Recognition of a bacteriohemerythrin surface by an antibody Fv

The surface that the antibody covered on Dechloromonas bacteriohemerythrin was largely helical. A loop led into a helix bearing aromatic side chains, alanines and threonines, and neighbouring helices flanked this patch with acidic residues.

Target: MTEQVVVPLTGIEEIDQQHTQLVKCLDDLQDYIGSSYGFAAGFTALNTLMDYTRFHFAFEEQLLGQWNYPHLDNHIAEHKAIADDVAALWDGIEAGQEIDEKMVQTIRGWILDHIKAEDLQYANFLADSALP

Starting Fv: VH: EVQLQESGPSLVKPSQTLSLTCSVTGDSITSNLWSWIRKFPGNKLEYMGYIFNPGNIAYHPSLKSRISITRDTSKNQYYLQLNSVTTEDTATYYCASFLGDVWGAGTTVTVSS VL: DIVLTQSPATLSVTPGDSVSLSCRASQSVRSYLHWYQQKSHESPRLLIKYATTLESGIPSRFSGSGSGTDFTLSINSVETEDFGMYFCQQLLSDVVTFGGGTKLEIK

Predicted structure:
Amino acid sequence: MTEQVVVPLTGIEEIDQQHTQLVKCLDDLQDYIGSSYGFAAGFTALNTLMDYTRFHFAFEEQLLGQWNYPHLDNHIAEHKAIADDVAALWDGIEAGQEIDEKMVQTIRGWILDHIKAEDLQYANFLADSALP
Amino acid sequence: EVQLQESGPSLVKPSQTLSLTCSVTGDSITSNLWSWIRKFPGNKLEYMGYIFNPGNIAYHPSLKSRISITRDTSKNQYYLQLNSVTTEDTATYYCASFLGDVWGAGTTVTVSS
Amino acid sequence: DIVLTQSPATLSVTPGDSVSLSCRASQSVRSYLHWYQQKSHESPRLLIKYATTLESGIPSRFSGSGSGTDFTLSINSVETEDFGMYFCQQLLSDVVTFGGGTKLEIK
């Protein structure tokens, strides 16, 4: 029985919509596990997740830059760390590693932990720094 | 920017082997799944198969006995080989990324005596 | 094989009309369905990926809907450059298949 993950709302509409889509992409990748689908379905689900993650990270970085978020450099560094970790997994797949439950759970952890810890920090900052 | 270019003969005789090359530029061939697709007279498309690496290749069942898709990572190319062709194999052949965002221009192959 | 049935085979319209093209799968493909446009003498062009997501650079008058077995491509206010062939493709199975196509032509 898979626990349903609830992502906290940031209060920023476009970000919250993008987080919902990220969870859907992660769920689609999870649904590949244990299916009778072939390799291409797993590749598609993973590539869709990676593309959307890159889009979402770029959107956040642009938004936070426009708002002069003081911890933007740290946020970008976290995004790069996740991108580097995903690239290493991709090298393993090219070398013959299966897209399996362990890999999917690792990816879920990286993305969901980032959302829960780092994205709420900037949401709280933006709420606290509203103009007088 | 990723670009795909097909090359090979435009005329093949029945019972011969059709061999096509797709040259990939702007990305490494190891980073994607790559497809061969053909379009018959009458605007009907057939997905022929894909390759990711030697352990992950898939073919259309109707072609499985006579098709081979391979790659050469040092040349950044992948290949189509279709054995024992007939006039029914006359088509425009495309290479494309599996997800369909990049296509070659296509090469028309006629099978005729 | 998952069979994709597109209807109608031909759709004749006047520029400015809004149209819907249907793709029906013989079994669920979930959301793993793409839509392509192909004009005369051109390669196919990806319009909609994963049933509903508009490909970058495609005009917003194109939209996709559906999941499972029933899918629709909608074109709001057809323009003259939109005439041509439209194909759906499923990529859930390693045996990837295309629909038979819908020809969109001027009335």

All structures and changes in binding described here were computed, and none was checked by experiment. Numbering runs sequentially along each chain, not by an antibody scheme, and binder residues are labelled heavy-chain or light-chain.

At the outset, the heavy chain covered target Phe39, Ala40 and Phe43 and reached Glu94, while the light chain lay over target Tyr37, Ala41, Thr44 and Thr48. Each mutant was made from the best design so far and compared with it, and its substitutions were carried forward only if predicted binding improved.

1. Heavy-chain L33N with light-chain L92K pushed predicted binding sharply downward. Heavy-chain Leu33 had rested against target Phe39, Ala40 and Phe43, and light-chain Leu92 against target Tyr37. The mutant could not be placed reliably on the target. Polar side chains probably suited these nonpolar contacts poorly, although neither substitution could be blamed alone.

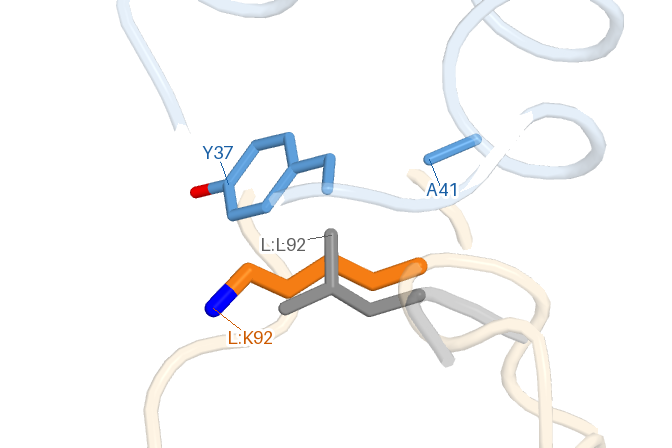
Light-chain L92K beside target Tyr37 and Ala41, with the old side chain gray, the new one orange and target residues blue. In every panel, a dashed line is a polar contact in that particular model; the description keeps to bonds found in a majority of the models.

2. In the model, heavy-chain N32M and N56E with light-chain L92I left the binder no better or worse at binding. Heavy-chain Met32 settled against target Phe43, which asparagine had only grazed, and the backbone of heavy-chain Ser31 gained a hydrogen bond to target Trp90. The new glutamate and isoleucine preserved contacts with target Phe39 and Tyr37, respectively. The added contacts brought no evident benefit.

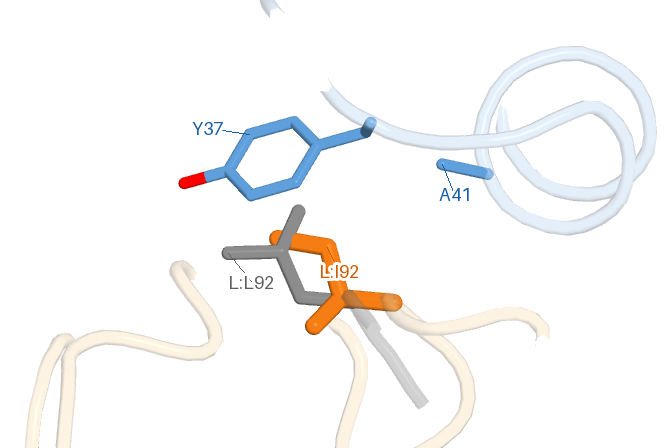
Light-chain L92I beside target Tyr37 and Ala41.

3. For heavy-chain F52D with light-chain R30Y and Y32Q, predicted affinity was far lower, and no dependable binding geometry emerged. Heavy-chain Phe52 had lain against target Phe39, Ile93 and Glu94. Light-chain Arg30 had formed salt bridges with target Asp28 and Asp31, and light-chain Tyr32 had covered target Ala41 and Thr44. One plausible cause was a carboxylate placed among nonpolar groups and close to a glutamate.

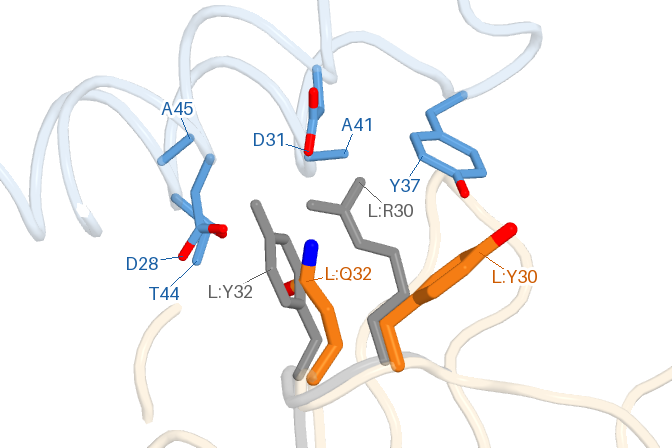
Light-chain Y32Q and R30Y, laid onto the earlier design's pose, with target Asp28, Asp31, Tyr37, Ala41 and Thr44.

4. With heavy-chain F52N, N56W and L99T, the binder was predicted to hold the target far less firmly. The substitutions removed the ring beside target Phe39 and Ile93, enlarged another neighbour of Phe39, and shortened the side chain spanning target Phe43, Thr44 and Asn47. Lost hydrophobic packing was a reasonable explanation, but the modelled complex was too uncertain to show new contacts.

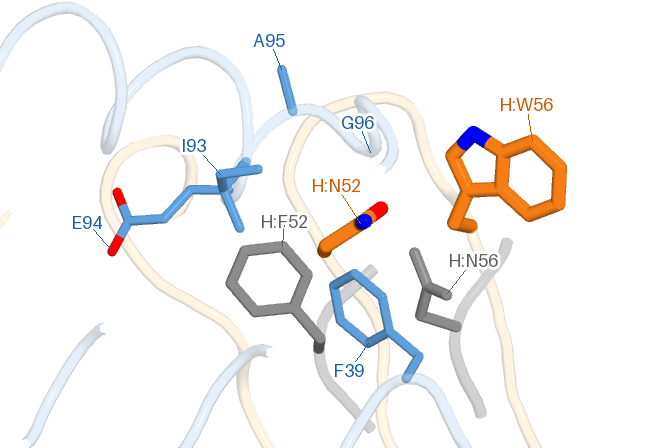
Heavy-chain F52N and N56W near target Phe39, Ile93 and Glu94.

5. Heavy-chain N32D moved predicted binding in neither direction. Aspartate, like asparagine, merely brushed target Phe43, which suggested that the position was peripheral enough to accept a charge.

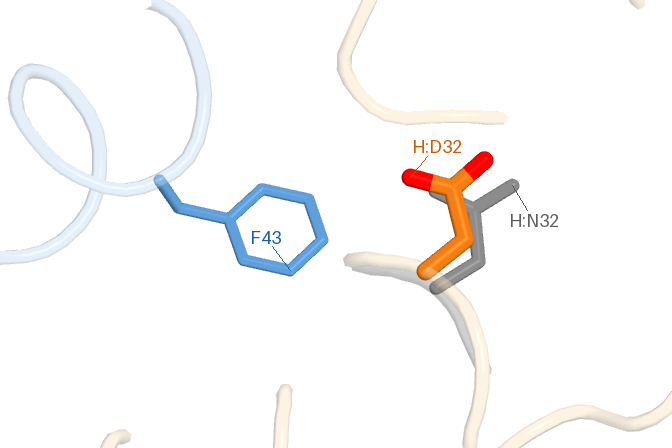
Heavy-chain N32D beside target Phe43.

6. Heavy-chain F98L with light-chain Y32V appeared to leave modelled binding unchanged. The leucine kept phenylalanine's contact with target Ala40. The valine gave up target Ala41 and Thr44 and met the target's own Tyr32, while light-chain Tyr50 gained a hydrogen bond to the backbone of target Thr44. Gains may have offset losses.

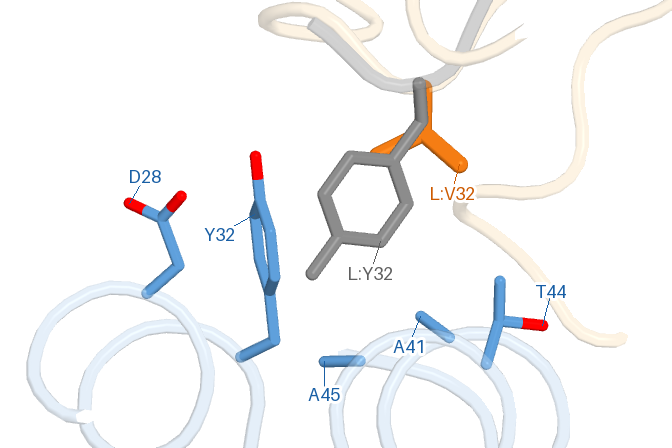
Light-chain Y32V with target Asp28, Tyr32, Ala41, Thr44 and Ala45.

7. For heavy-chain L33A with light-chain R30S and L92Y, predicted affinity was flat. The alanine retained only target Phe43, and the serine forfeited the salt bridges to target Asp28 and Asp31. The new tyrosine both packed against and hydrogen-bonded to target Tyr37, and light-chain Tyr50 gained a hydrogen bond to target Asp51, perhaps in compensation. The starting Fv remained the best design so far.

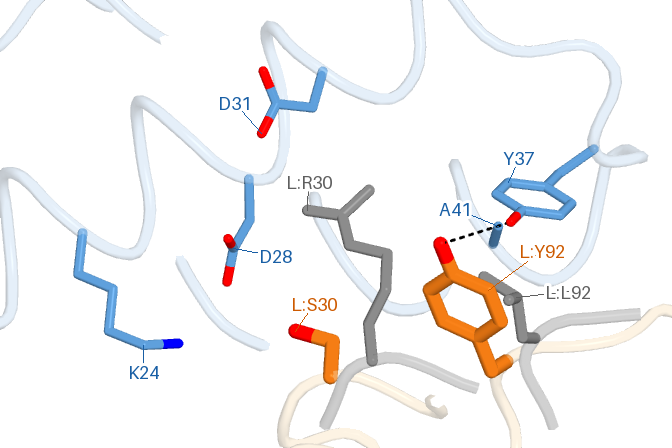
Light-chain L92Y and R30S with target Lys24, Asp28, Asp31 and Tyr37.

8. With heavy-chain S31R and F98L, the binder was predicted to hold the target more firmly, and both were carried forward. The serine had made no steady contact, whereas the arginine just reached target Phe43 and Asp91. The leucine again took over the contact with target Ala40. A positive charge near the acidic helix may have helped, but such faint contacts explained little, and neither substitution was tested alone.

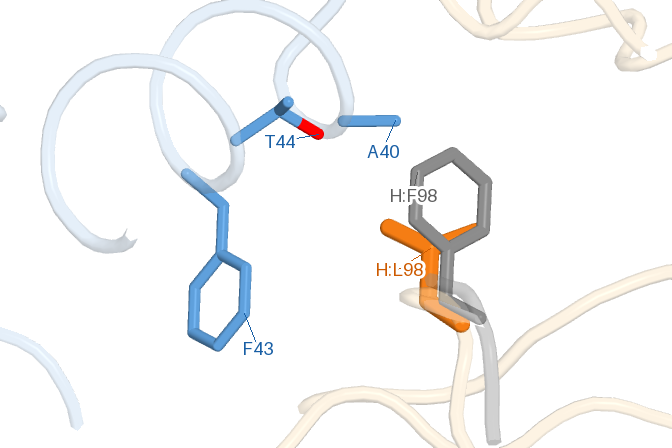
Heavy-chain F98L with target Ala40, Phe43 and Thr44.

9. Heavy-chain Y50V with light-chain L91V pushed predicted binding downward. Heavy-chain Val50 met target Phe39 where tyrosine had covered Ala40, and heavy-chain Phe52 shifted from target Phe39 to Phe43. Light-chain residues 91 and 92 lost their backbone hydrogen bonds to target Ala41 and Gly38, leaving the new valine there in only glancing contact. The short, branched side chains may have disturbed the fit around the start of the helix.

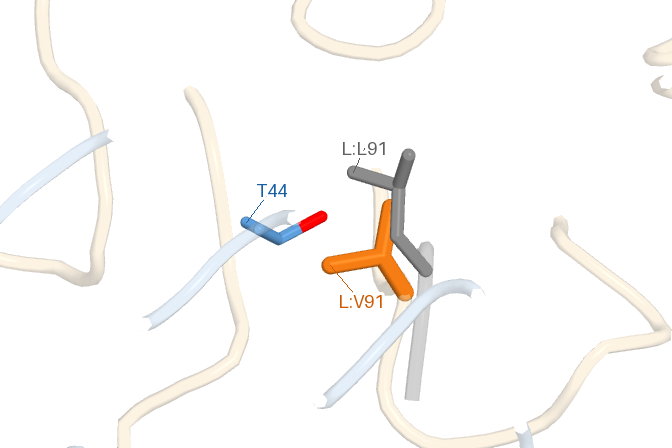
Light-chain L91V beside target Thr44.

10. In the model, heavy-chain R31K with light-chain Y50F left binding about where it was. The lysine traded arginine's faint contacts for packing against target Glu94. The phenylalanine extended tyrosine's contact with target Thr44 to Asp28, Ala45 and Thr48. However, target Glu94 lost its hydrogen bond from heavy-chain Asn53 and its salt bridge with heavy-chain Arg71, possibly cancelling the gain.

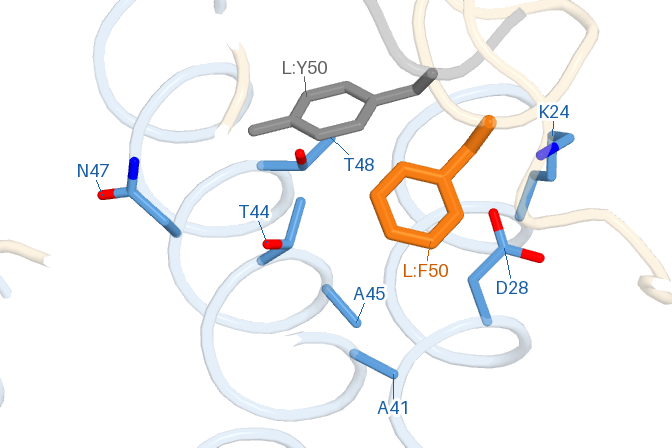
Light-chain Y50F with target Lys24, Asp28, Thr44, Ala45 and Thr48.

11. For light-chain Y50R, predicted affinity was higher, and the substitution was kept. Tyrosine had lain against target Thr44, whereas arginine packed along target Thr48 and hydrogen-bonded to it. Heavy-chain Tyr50 also recovered a hydrogen bond to the backbone of target Ala40, and heavy-chain Phe52 reached target Phe43. A long, flexible hydrogen-bond donor seemed to suit this polar stretch of helix.

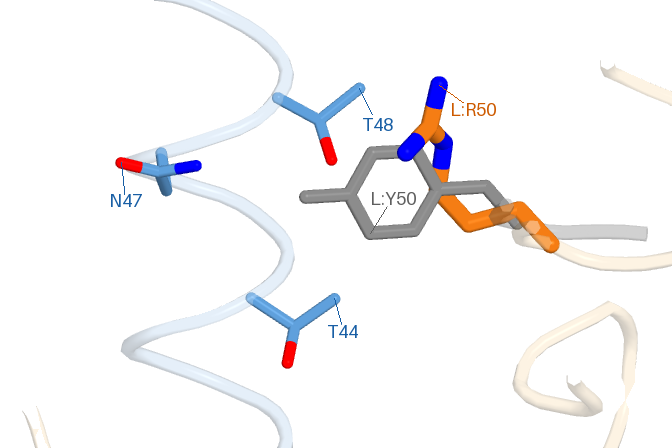
Light-chain Y50R with target Thr44, Asn47 and Thr48.

12. With light-chain Y32F and R50K, the binder was predicted to hold the target far less firmly. The phenylalanine kept target Ala41 and Thr44 and added Ala45. The lysine still touched target Thr48 but exchanged the hydrogen bond for a salt bridge with target Asp28. Heavy-chain Tyr50 lost its bond to target Ala40, and light-chain Leu91 its contact with target Thr44. The missing hydroxyl or guanidinium group may have mattered, though the contacts hardly explained so large a fall.

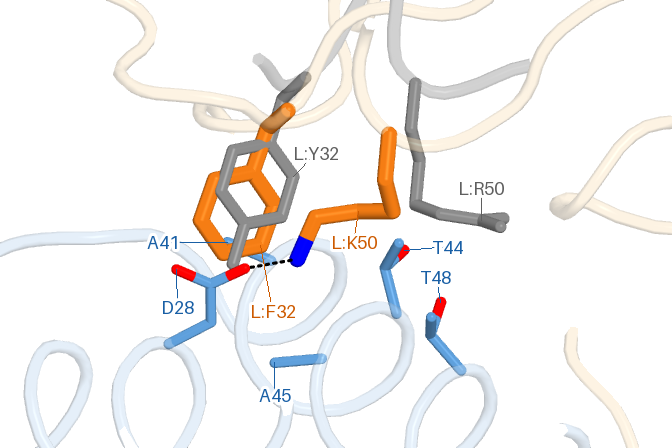
Light-chain Y32F and R50K with target Asp28, Ala41, Thr44, Ala45 and Thr48.

13. Heavy-chain N56R with light-chain R30S and V96I pushed predicted binding upward, and all three were retained. Heavy-chain Arg56 kept the contact with target Phe39 and added a salt bridge to target Glu98. The serine gave up bonds to target Asp31 and Tyr37, and the isoleucine grazed target Ala40 where valine had made no steady contact. The new salt bridge was a plausible, though unisolated, contributor. The hydrogen bond from heavy-chain Tyr50 to target Ala40 vanished here too, so it was apparently dispensable.

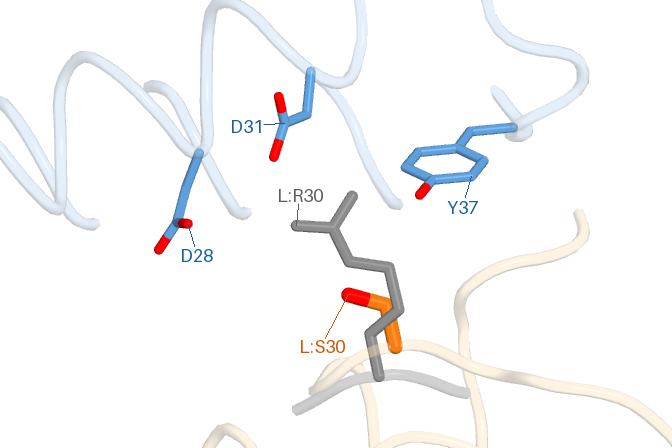
Light-chain R30S with target Asp28, Asp31 and Tyr37.

14. In the model, heavy-chain R31K and N32D left the binder no better or worse at binding. In the best design so far, heavy-chain Arg31 formed a salt bridge with target Asp91. Lysine lost it and only skimmed target Phe43, as both side chains at heavy-chain position 32 did. That bridge therefore seemed not to be essential.

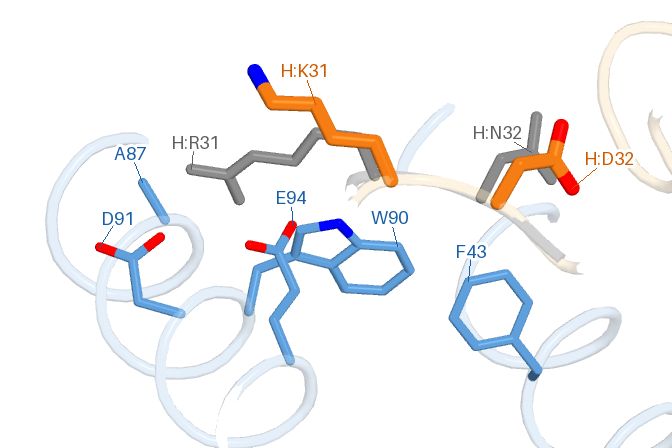
Heavy-chain R31K and N32D with target Phe43, Trp90, Asp91 and Glu94.

15. For heavy-chain R31K and F52L with light-chain S30V, predicted affinity was essentially level. This time lysine preserved the bridge to target Asp91. The leucine kept target Phe39 and Glu94 while trading Ile93 for Trp90, and the valine packed against target Tyr37, which serine had only brushed. Heavy-chain Leu33 and Tyr50 left target Ala40, while heavy-chain Leu98 and Leu99 gained target Phe43. Nonpolar packing appeared to have been redistributed without net gain.

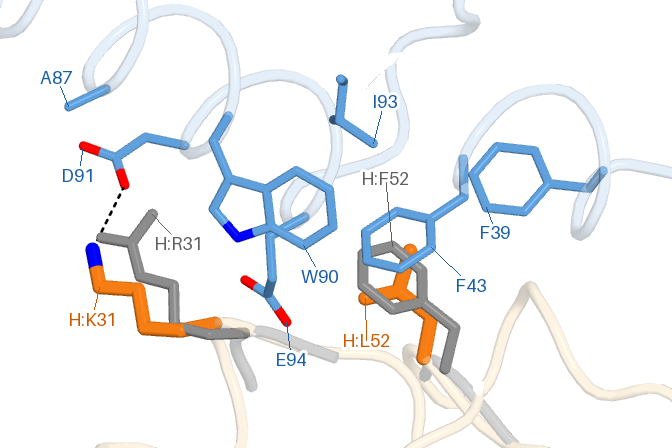
Heavy-chain F52L and R31K with target Phe39, Trp90, Asp91, Ile93 and Glu94.

The best design overall was mutant 13, which carried heavy-chain S31R, N56R and F98L and light-chain R30S, Y50R and V96I. It was predicted to bind far better than the starting Fv, and its interface was modelled with confidence.

Final Fv: VH: EVQLQESGPSLVKPSQTLSLTCSVTGDSITRNLWSWIRKFPGNKLEYMGYIFNPGRIAYHPSLKSRISITRDTSKNQYYLQLNSVTTEDTATYYCASLLGDVWGAGTTVTVSS VL: DIVLTQSPATLSVTPGDSVSLSCRASQSVSSYLHWYQQKSHESPRLLIKRATTLESGIPSRFSGSGSGTDFTLSINSVETEDFGMYFCQQLLSDVITFGGGTKLEIK

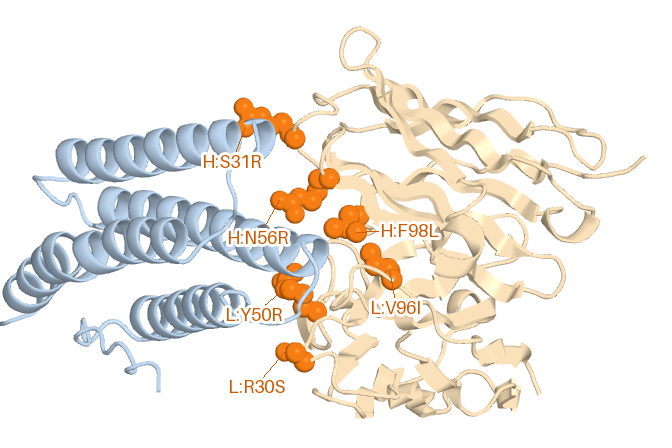
The whole final complex, with the target pale blue, the binder pale orange and side chains that differ from the start as orange spheres.

The predictions favored a nonpolar centre, with heavy-chain Leu33, Tyr50, Phe52, Leu98 and Leu99 over target Phe39, Ala40, Phe43 and Thr44. Beside it, light-chain Tyr32, Leu91 and Leu92 covered target Tyr37, Ala41 and Thr44, and light-chain Asp94 hydrogen-bonded to the target backbone. Around this centre they favored arginine: at light-chain position 50 for target Thr48, the only gain traced to a single substitution, and at heavy-chain positions 31, 56 and the unchanged 71 for target Asp91, Glu98 and Glu94. Heavy-chain position 32 and light-chain position 30 tolerated several side chains.

The changes to avoid were inferred only from combined substitutions. They included polar residues at heavy-chain positions 33 and 52, where smaller nonpolar ones were tolerated, paired valines at heavy-chain 50 and light-chain 91, and the seemingly conservative light-chain pair Y32F and R50K.